The binder covers a surface of a Bacteroidota polymerase beta nucleotidyltransferase domain-containing protein that is formed by a helix near the N-terminus, its flanking loops, and a strand and tail near the C-terminus. The binder is an antibody Fv, numbered sequentially along each chain. Every structure and outcome here is a model's prediction, plausible but not checked by experiment.

Target sequence: MVNKYVGFRQNDLSIIVSVLQEHKEVTEAWIFGSRAKGNFRVGSDVDIALKGEYLNAEIVSKISYLLNEETSLPYKFDILNYHSISNEDLKQHIDRVGICFYPEKVQK

Starting binder: VH: EVQLVESGGGLVQPGGSLRLSCAASGFNLDHTQMNWVRQAPGKGLEWVSWINSKGDNTYYADSVKGRFTISRDNAKNSLSLQMNSLRDEDTAVYYCARLHGFIFKEDLNVWGQGTTVTVSS VL: DIQMTQSPSSVSASVGDRVTITCRASQGWYPLLAWYQQKPGKAPKFLIYADDERSSGVPSRFSGSGSGTDFTLTISSLQPEDFATYYCLQTAYYMTTFGGGTKVEIK

Predicted starting complex, target first:
Amino acid sequence: MVNKYVGFRQNDLSIIVSVLQEHKEVTEAWIFGSRAKGNFRVGSDVDIALKGEYLNAEIVSKISYLLNEETSLPYKFDILNYHSISNEDLKQHIDRVGICFYPEKVQK
Amino acid sequence: EVQLVESGGGLVQPGGSLRLSCAASGFNLDHTQMNWVRQAPGKGLEWVSWINSKGDNTYYADSVKGRFTISRDNAKNSLSLQMNSLRDEDTAVYYCARLHGFIFKEDLNVWGQGTTVTVSS
Amino acid sequence: DIQMTQSPSSVSASVGDRVTITCRASQGWYPLLAWYQQKPGKAPKFLIYADDERSSGVPSRFSGSGSGTDFTLTISSLQPEDFATYYCLQTAYYMTTFGGGTKVEIK
């Protein structure tokens, strides 16, 4: 369902999650931008904000490289560290309309 | 030829410990996420634990959390499961398994033949 | 948690029959479903990954379909070697969840 709403193929989200799972520093991932709002066009970037207390630029760059260059996913990914965003309007956009697809689950 | 071989199963008293090992051949573990899966007698398959390719990210089923520890030694191409505080309900055949490749669209699901753990008073 | 409800729990069939097994996931967030075959005393054998992709060497009589939360495995013409228990598996996030299994037995 999230796949279809954001314009992914049936297995694309699982491939993205597999890349994120390699990095324990990533605790959440959020799709934002046009794909989160449902108004994307063919060729729109996939905008992802990552959260994590120990997330750093090296990890973000490695995830970006893997998603754009090493998977067979047909999208261009734009990967941001949420905690490094200086534009408060962008942060609030992500908080308001972002779709969390990679939560660290706390089970009871 | 790609193989996983489990060892270290046996008979143990409740509250005891065992360490299972899984040796990989025909592929390198250092690029794969790995799992332990168990099957109690006459029951279905139950996932137990997962570990990332580096070995620094792990997850456990609620039924074993706090008692079992998954680990890997990529230099030795091996996976381990330390099982402490064993209970009767831990009696099962334990498999190590490569259930899915995370970066590539590959069908590299591989299961071992299993090792039997019996927890009996 | 994703829970997998597999049905039927067993089916009696003859060689040549068409057999259909279903799995329903409690959520469809990560619809990466696999199907496994297990014979008594043996490790599970991989059949279908990514919902509908046959593993290398799996006969074409095995097919997977479905999306979202509802998935099927179909054996179009049952052969003697196909009498086994079949499991669906969802590998979502860090949690892997198996269906309860479907025993396909000789009529």

Binder residues are labelled heavy or light, and all others belong to the target. At the outset, heavy Q33, N52 and S53 hydrogen-bond to target E22 at one end of the helix. The light chain meets Q10 and N11 at the other end and reaches across to F101, Y102 and P103. Each candidate is compared with the parent sequence, meaning the best design up to that point.

## Candidate 1

Heavy K54Y and heavy H100Q together are predicted to strengthen binding. In CDR-H2, the lysine only grazes E22 and H23, whereas the tyrosine rests against both, plausibly because its ring offers a broader surface. In CDR-H3, the histidine's faint contact with S18 disappears with glutamine. The tyrosine is the more visible change, but neither edit is tested alone. Both are carried forward.

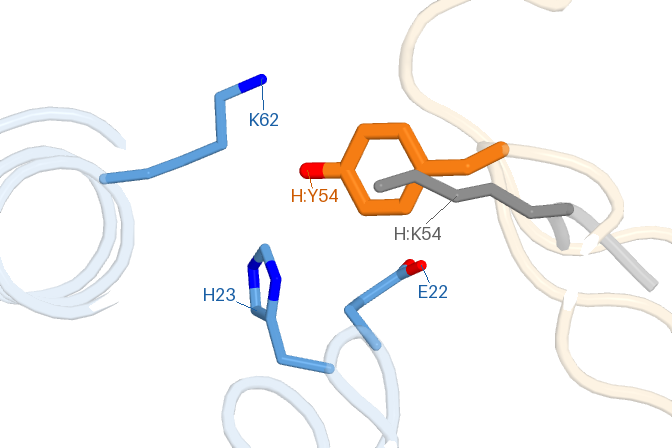
Heavy K54Y beside target E22, H23 and K62, with the old side chain in gray, the new one in orange and target residues in blue. Dashes in these pictures mark polar contacts in a single prediction; the description keeps to bonds found in a majority of the models.

## Candidate 2

With heavy Q100F and light T96K, the modelled interaction gets stronger. Neither position, in CDR-H3 and CDR-L3 respectively, touches the target consistently before or after. Their surroundings shift, however: heavy F102 settles against S18 and V19, and heavy Q33 gains a hydrogen bond to S18, while heavy D56, I103 and F104 lose contacts. An indirect effect on loop arrangement is possible, through either edit or both. The pair enters the parent sequence.

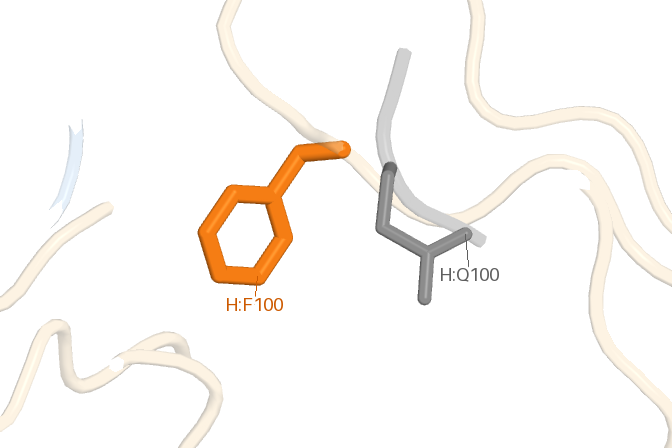
Heavy Q100F, with no target residue near enough to be drawn.

## Candidate 3

Light L32Y with light Y93S leaves predicted binding about the same. In CDR-L1, the tyrosine lies against N11 and S14 as the leucine does, but a backbone hydrogen bond to S14 is lost. In CDR-L3, the serine keeps contact with E104 and adds a hydrogen bond from its backbone. The edits may each be tolerated, or they may offset one another. The parent sequence stays as it is.

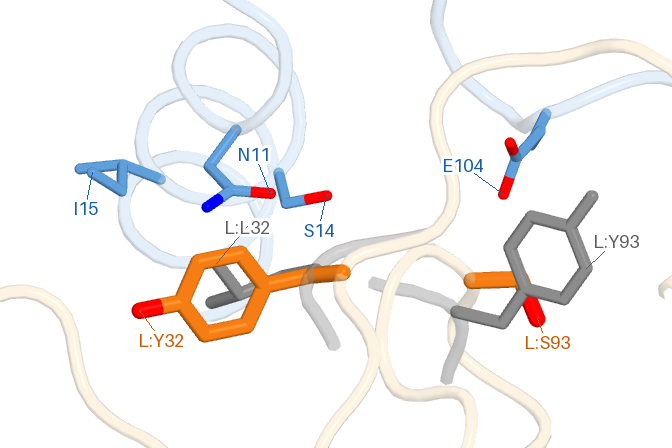
Light L32Y and light Y93S with target N11, S14, I15 and E104.

## Candidate 4

Heavy S53R is predicted to weaken binding. This CDR-H2 serine hydrogen-bonds to E22 through both backbone and hydroxyl. Arginine keeps the backbone bond and forms salt bridges with E22 and E70, but heavy Q33 loses a hydrogen bond to S18. Charge pairing apparently does not repay the cost of fitting a long side chain where a small hydroxyl serves. The serine stays.

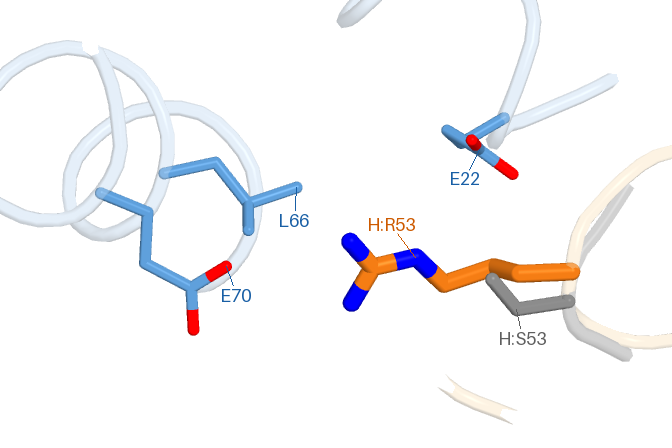
Heavy S53R with target E22, L66 and E70.

## Candidate 5

Heavy D56G is strongly disfavored by the calculation. The CDR-H2 aspartate lies against K24 and forms a salt bridge with it, while glycine offers only a backbone hydrogen bond. Packing is also lost between heavy Q33 and E22 and between heavy Y54 and H23. Removing the charge and making the backbone more flexible may loosen the whole patch. The edit is dropped.

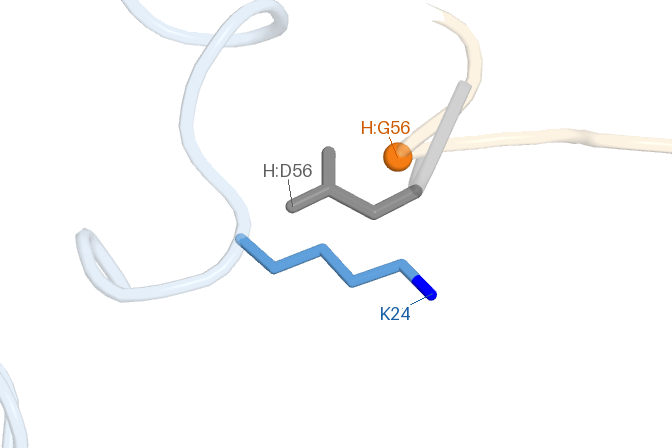
Heavy D56G next to target K24.

## Candidate 6

Combining heavy N57E with light W29N is predicted to be very harmful. In the parent sequence, the CDR-H2 asparagine hydrogen-bonds to the backbone of Q21 and touches K24, and the CDR-L1 tryptophan lies against V2 and E104. The model cannot place the variant reliably, so its contacts are unknown. Glutamate lacks the amide's hydrogen-bond donor and asparagine lacks the tryptophan's broad face, and either loss could matter. Neither edit is kept.

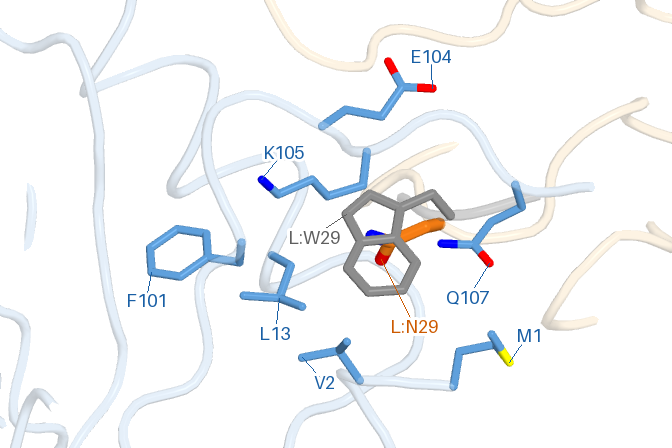
Light W29N, with the variant laid onto the earlier design's pose, near target M1, V2, L13, F101, E104, K105 and Q107.

## Candidate 7

After heavy K105R and light Y30R, the modelled interaction gets weaker. The CDR-H3 position has no lasting target contact with either side chain. The CDR-L1 tyrosine touches L13, V17, F101 and E104 and hydrogen-bonds to S14 and the F101 backbone, whereas arginine engages only E104, with a salt bridge. Lost nonpolar packing is a likely cause, although the heavy edit may contribute. Both are set aside.

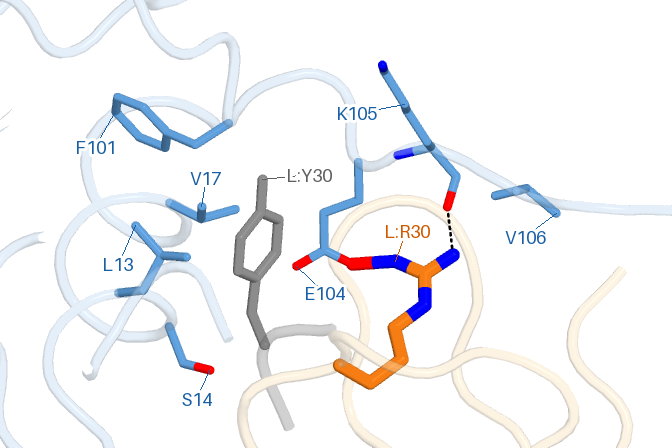
Light Y30R among target L13, S14, V17, F101, E104, K105 and V106.

## Candidate 8

Heavy Q33K and heavy D56E are predicted to weaken binding greatly. The CDR-H1 glutamine hydrogen-bonds to the backbone and side chain of S18 and rests on E22, while the aspartate pairs with K24. No dependable binding geometry emerges for the variant. Lysine cannot both donate and accept hydrogen bonds as an amide does, and glutamate holds its charge farther out, so either might spoil the fit. The parent sequence is retained.

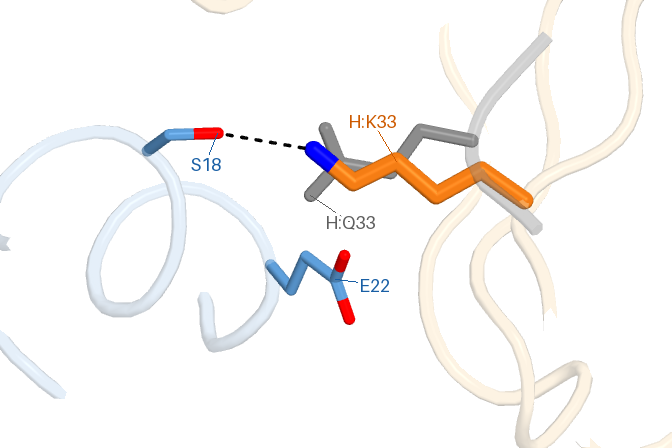
Heavy Q33K with target S18 and E22.

## Candidate 9

Light Y94F is predicted to be helpful. With or without its hydroxyl, this CDR-L3 ring only brushes Q21, so its own contacts do not explain the gain. Elsewhere, light Q27 comes to lie against V106, which may reflect a shift in how the light chain sits. The phenylalanine is carried forward.

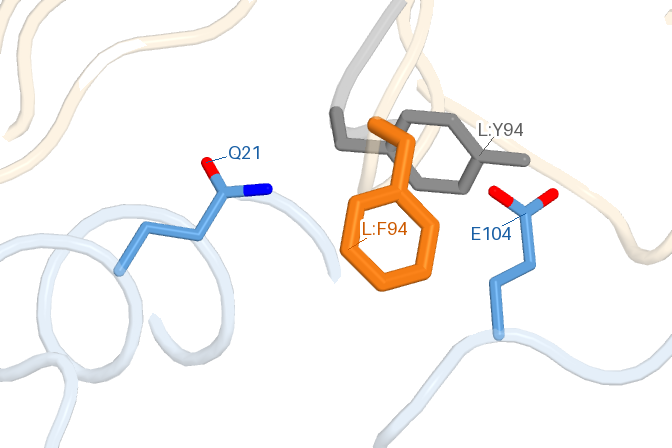
Light Y94F near target Q21 and E104.

## Candidate 10

The pairing of heavy W50Q and light W29K is heavily disfavored by the calculation. In the parent sequence, the CDR-H2 tryptophan rests on Q21, and the light tryptophan now lies against K105. The variant has no trustworthy placement. Both edits replace a rigid ring with a flexible polar chain, and the lysine might also repel target K105, but their effects cannot be separated. Both tryptophans stay.

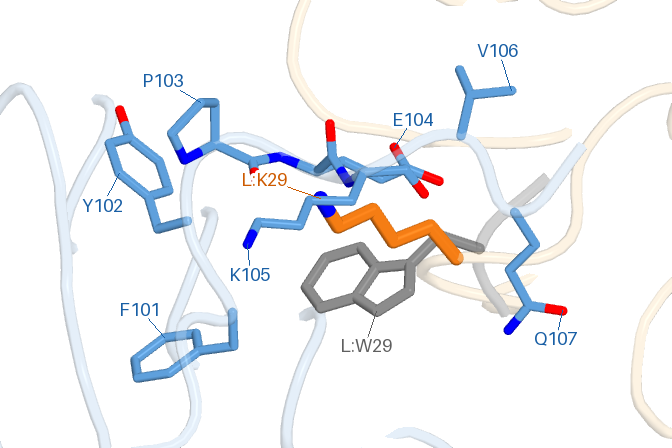
Light W29K, with the variant superimposed on the earlier design's pose, beside target F101 through Q107.

## Candidate 11

Light Y30H and light Y93H are predicted to be harmless, though without clear benefit. In the current parent sequence, light Y30 only skims S14, so little is lost when the histidine makes no regular contact. Light H93 gives up packing against Q21 but keeps it against Y102, P103 and E104, along with backbone hydrogen bonds to Q21 and E104. Such bonds need no particular side chain, which may explain why serine also seems tolerated here. Neither edit is adopted.

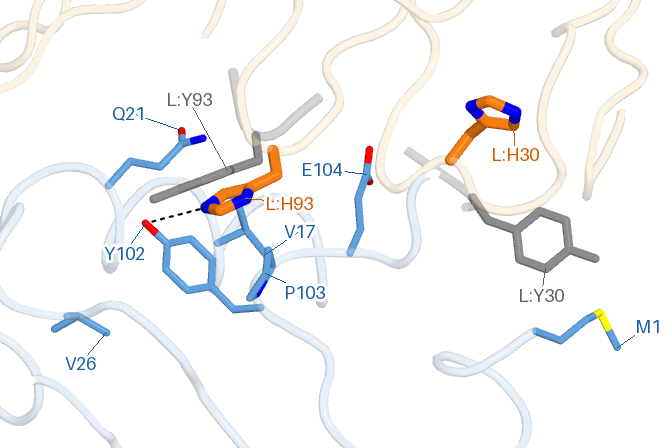
Light Y30H and light Y93H with target M1, V17, Q21, V26, Y102, P103 and E104.

## Candidate 12

With heavy Q33R and light W29I, the modelled interaction gets much weaker. The glutamine links S18 and E22 by hydrogen bonds, and the tryptophan rests on K105. The variant's position is too uncertain for new contacts to be read. Arginine, like lysine before it, may fit poorly between these polar partners, but loss of the light-chain ring could equally be responsible. The edits are discarded.

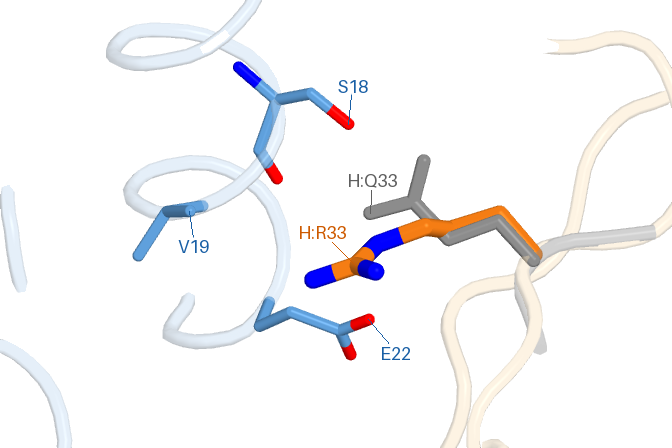
Heavy Q33R, with the variant laid onto the earlier design's pose, near target S18, V19 and E22.

## Candidate 13

Light D51Q is predicted to be harmful. The CDR-L2 aspartate sits against Q10 and hydrogen-bonds to N11. Glutamine preserves the bond but loses the Q10 contact, while light L32 gains packing against S14. The shorter, charged side chain seems better matched to this end of the helix, and it is retained.

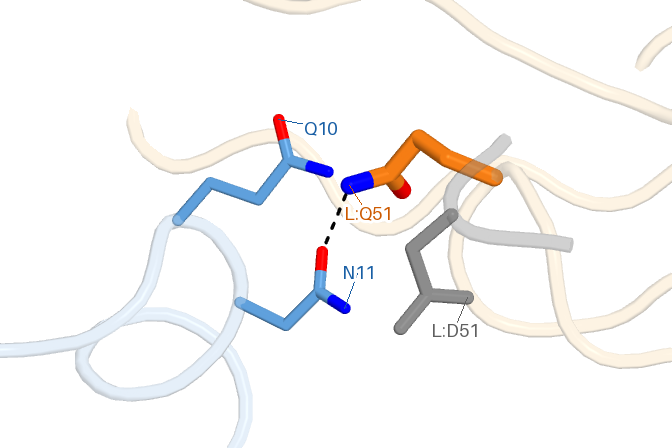
Light D51Q, with the old binder laid onto the new pose, beside target Q10 and N11.

## Candidate 14

Heavy S53D is predicted to weaken binding sharply. The serine hydrogen-bonds to E22, whereas the aspartate variant cannot be positioned with confidence. A carboxylate here would probably repel E22 and could not replace the hydroxyl as a donor. Taken with the arginine result, this suggests a need for a small, neutral hydrogen-bond donor. The parent sequence keeps its serine.

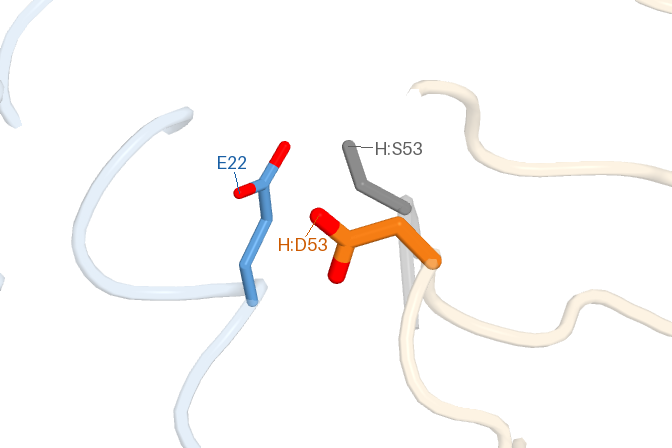
Heavy S53D next to target E22.

## Candidate 15

Heavy D56Y together with light W29Y is strongly disfavored by the calculation. The aspartate, now only in glancing contact with K24, gives way to a tyrosine that hydrogen-bonds to H23 and the E22 backbone. The light tyrosine keeps the tryptophan's contact with K105 and adds E104. However, heavy Q33 loses a hydrogen bond to S18, and heavy Y54 no longer lies against E22. The new contacts may displace more useful ones, though neither edit can be singled out. Neither is kept.

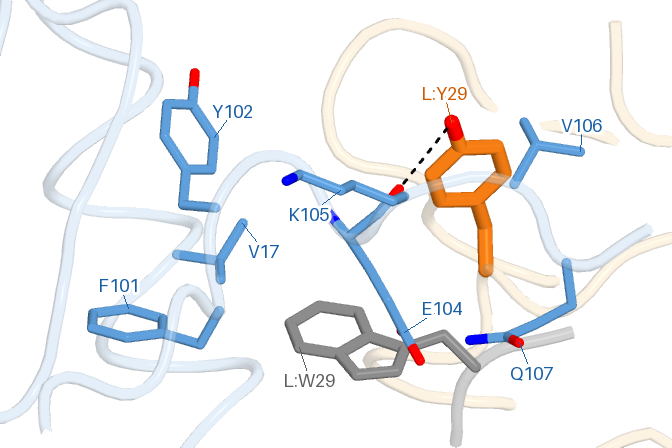
Light W29Y among target V17, F101, Y102, E104, K105, V106 and Q107.

## The resulting design

The best design overall is candidate 9, which differs from the start by heavy K54Y, heavy H100F, light Y94F and light T96K. It is predicted to bind far better than the starting binder, and its interface is modelled with moderate confidence.

Final binder: VH: EVQLVESGGGLVQPGGSLRLSCAASGFNLDHTQMNWVRQAPGKGLEWVSWINSYGDNTYYADSVKGRFTISRDNAKNSLSLQMNSLRDEDTAVYYCARLFGFIFKEDLNVWGQGTTVTVSS VL: DIQMTQSPSSVSASVGDRVTITCRASQGWYPLLAWYQQKPGKAPKFLIYADDERSSGVPSRFSGSGSGTDFTLTISSLQPEDFATYYCLQTAYFMKTFGGGTKVEIK

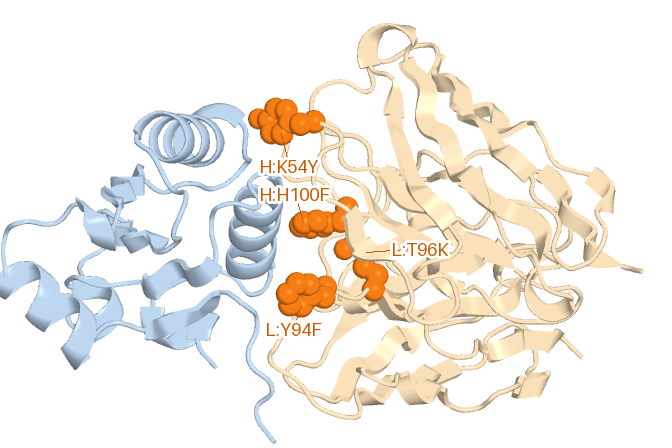
The whole final complex, with the target in pale blue, the binder in pale orange and side chains that differ from the start as orange spheres.

The predictions favor neutral hydrogen-bonding groups around target S18, Q21 and E22: amides at heavy 33, 52 and 57, and a small hydroxyl at heavy 53. Aromatic rings surround this polar center, with heavy W50 on Q21, heavy Y54 on E22 and H23, and heavy F100 and F102 along the helix. Single edits support serine at heavy 53, aspartate at heavy 56 and light 51, and phenylalanine at light 94. Tryptophan at light 29, facing the target's tail, also appears favored, though only paired edits test it. Light 30, 32 and 93 show some latitude.

The calculations disfavor a charged replacement at heavy 53, glycine at heavy 56 and glutamine at light 51. They also disfavor combinations that put a charge at heavy 33, heavy 57 or light 30, or that remove the interface tryptophans. On this surface, the predictions favor preserving the hydrogen bonds and packing around S18 and E22 over adding salt bridges at their expense.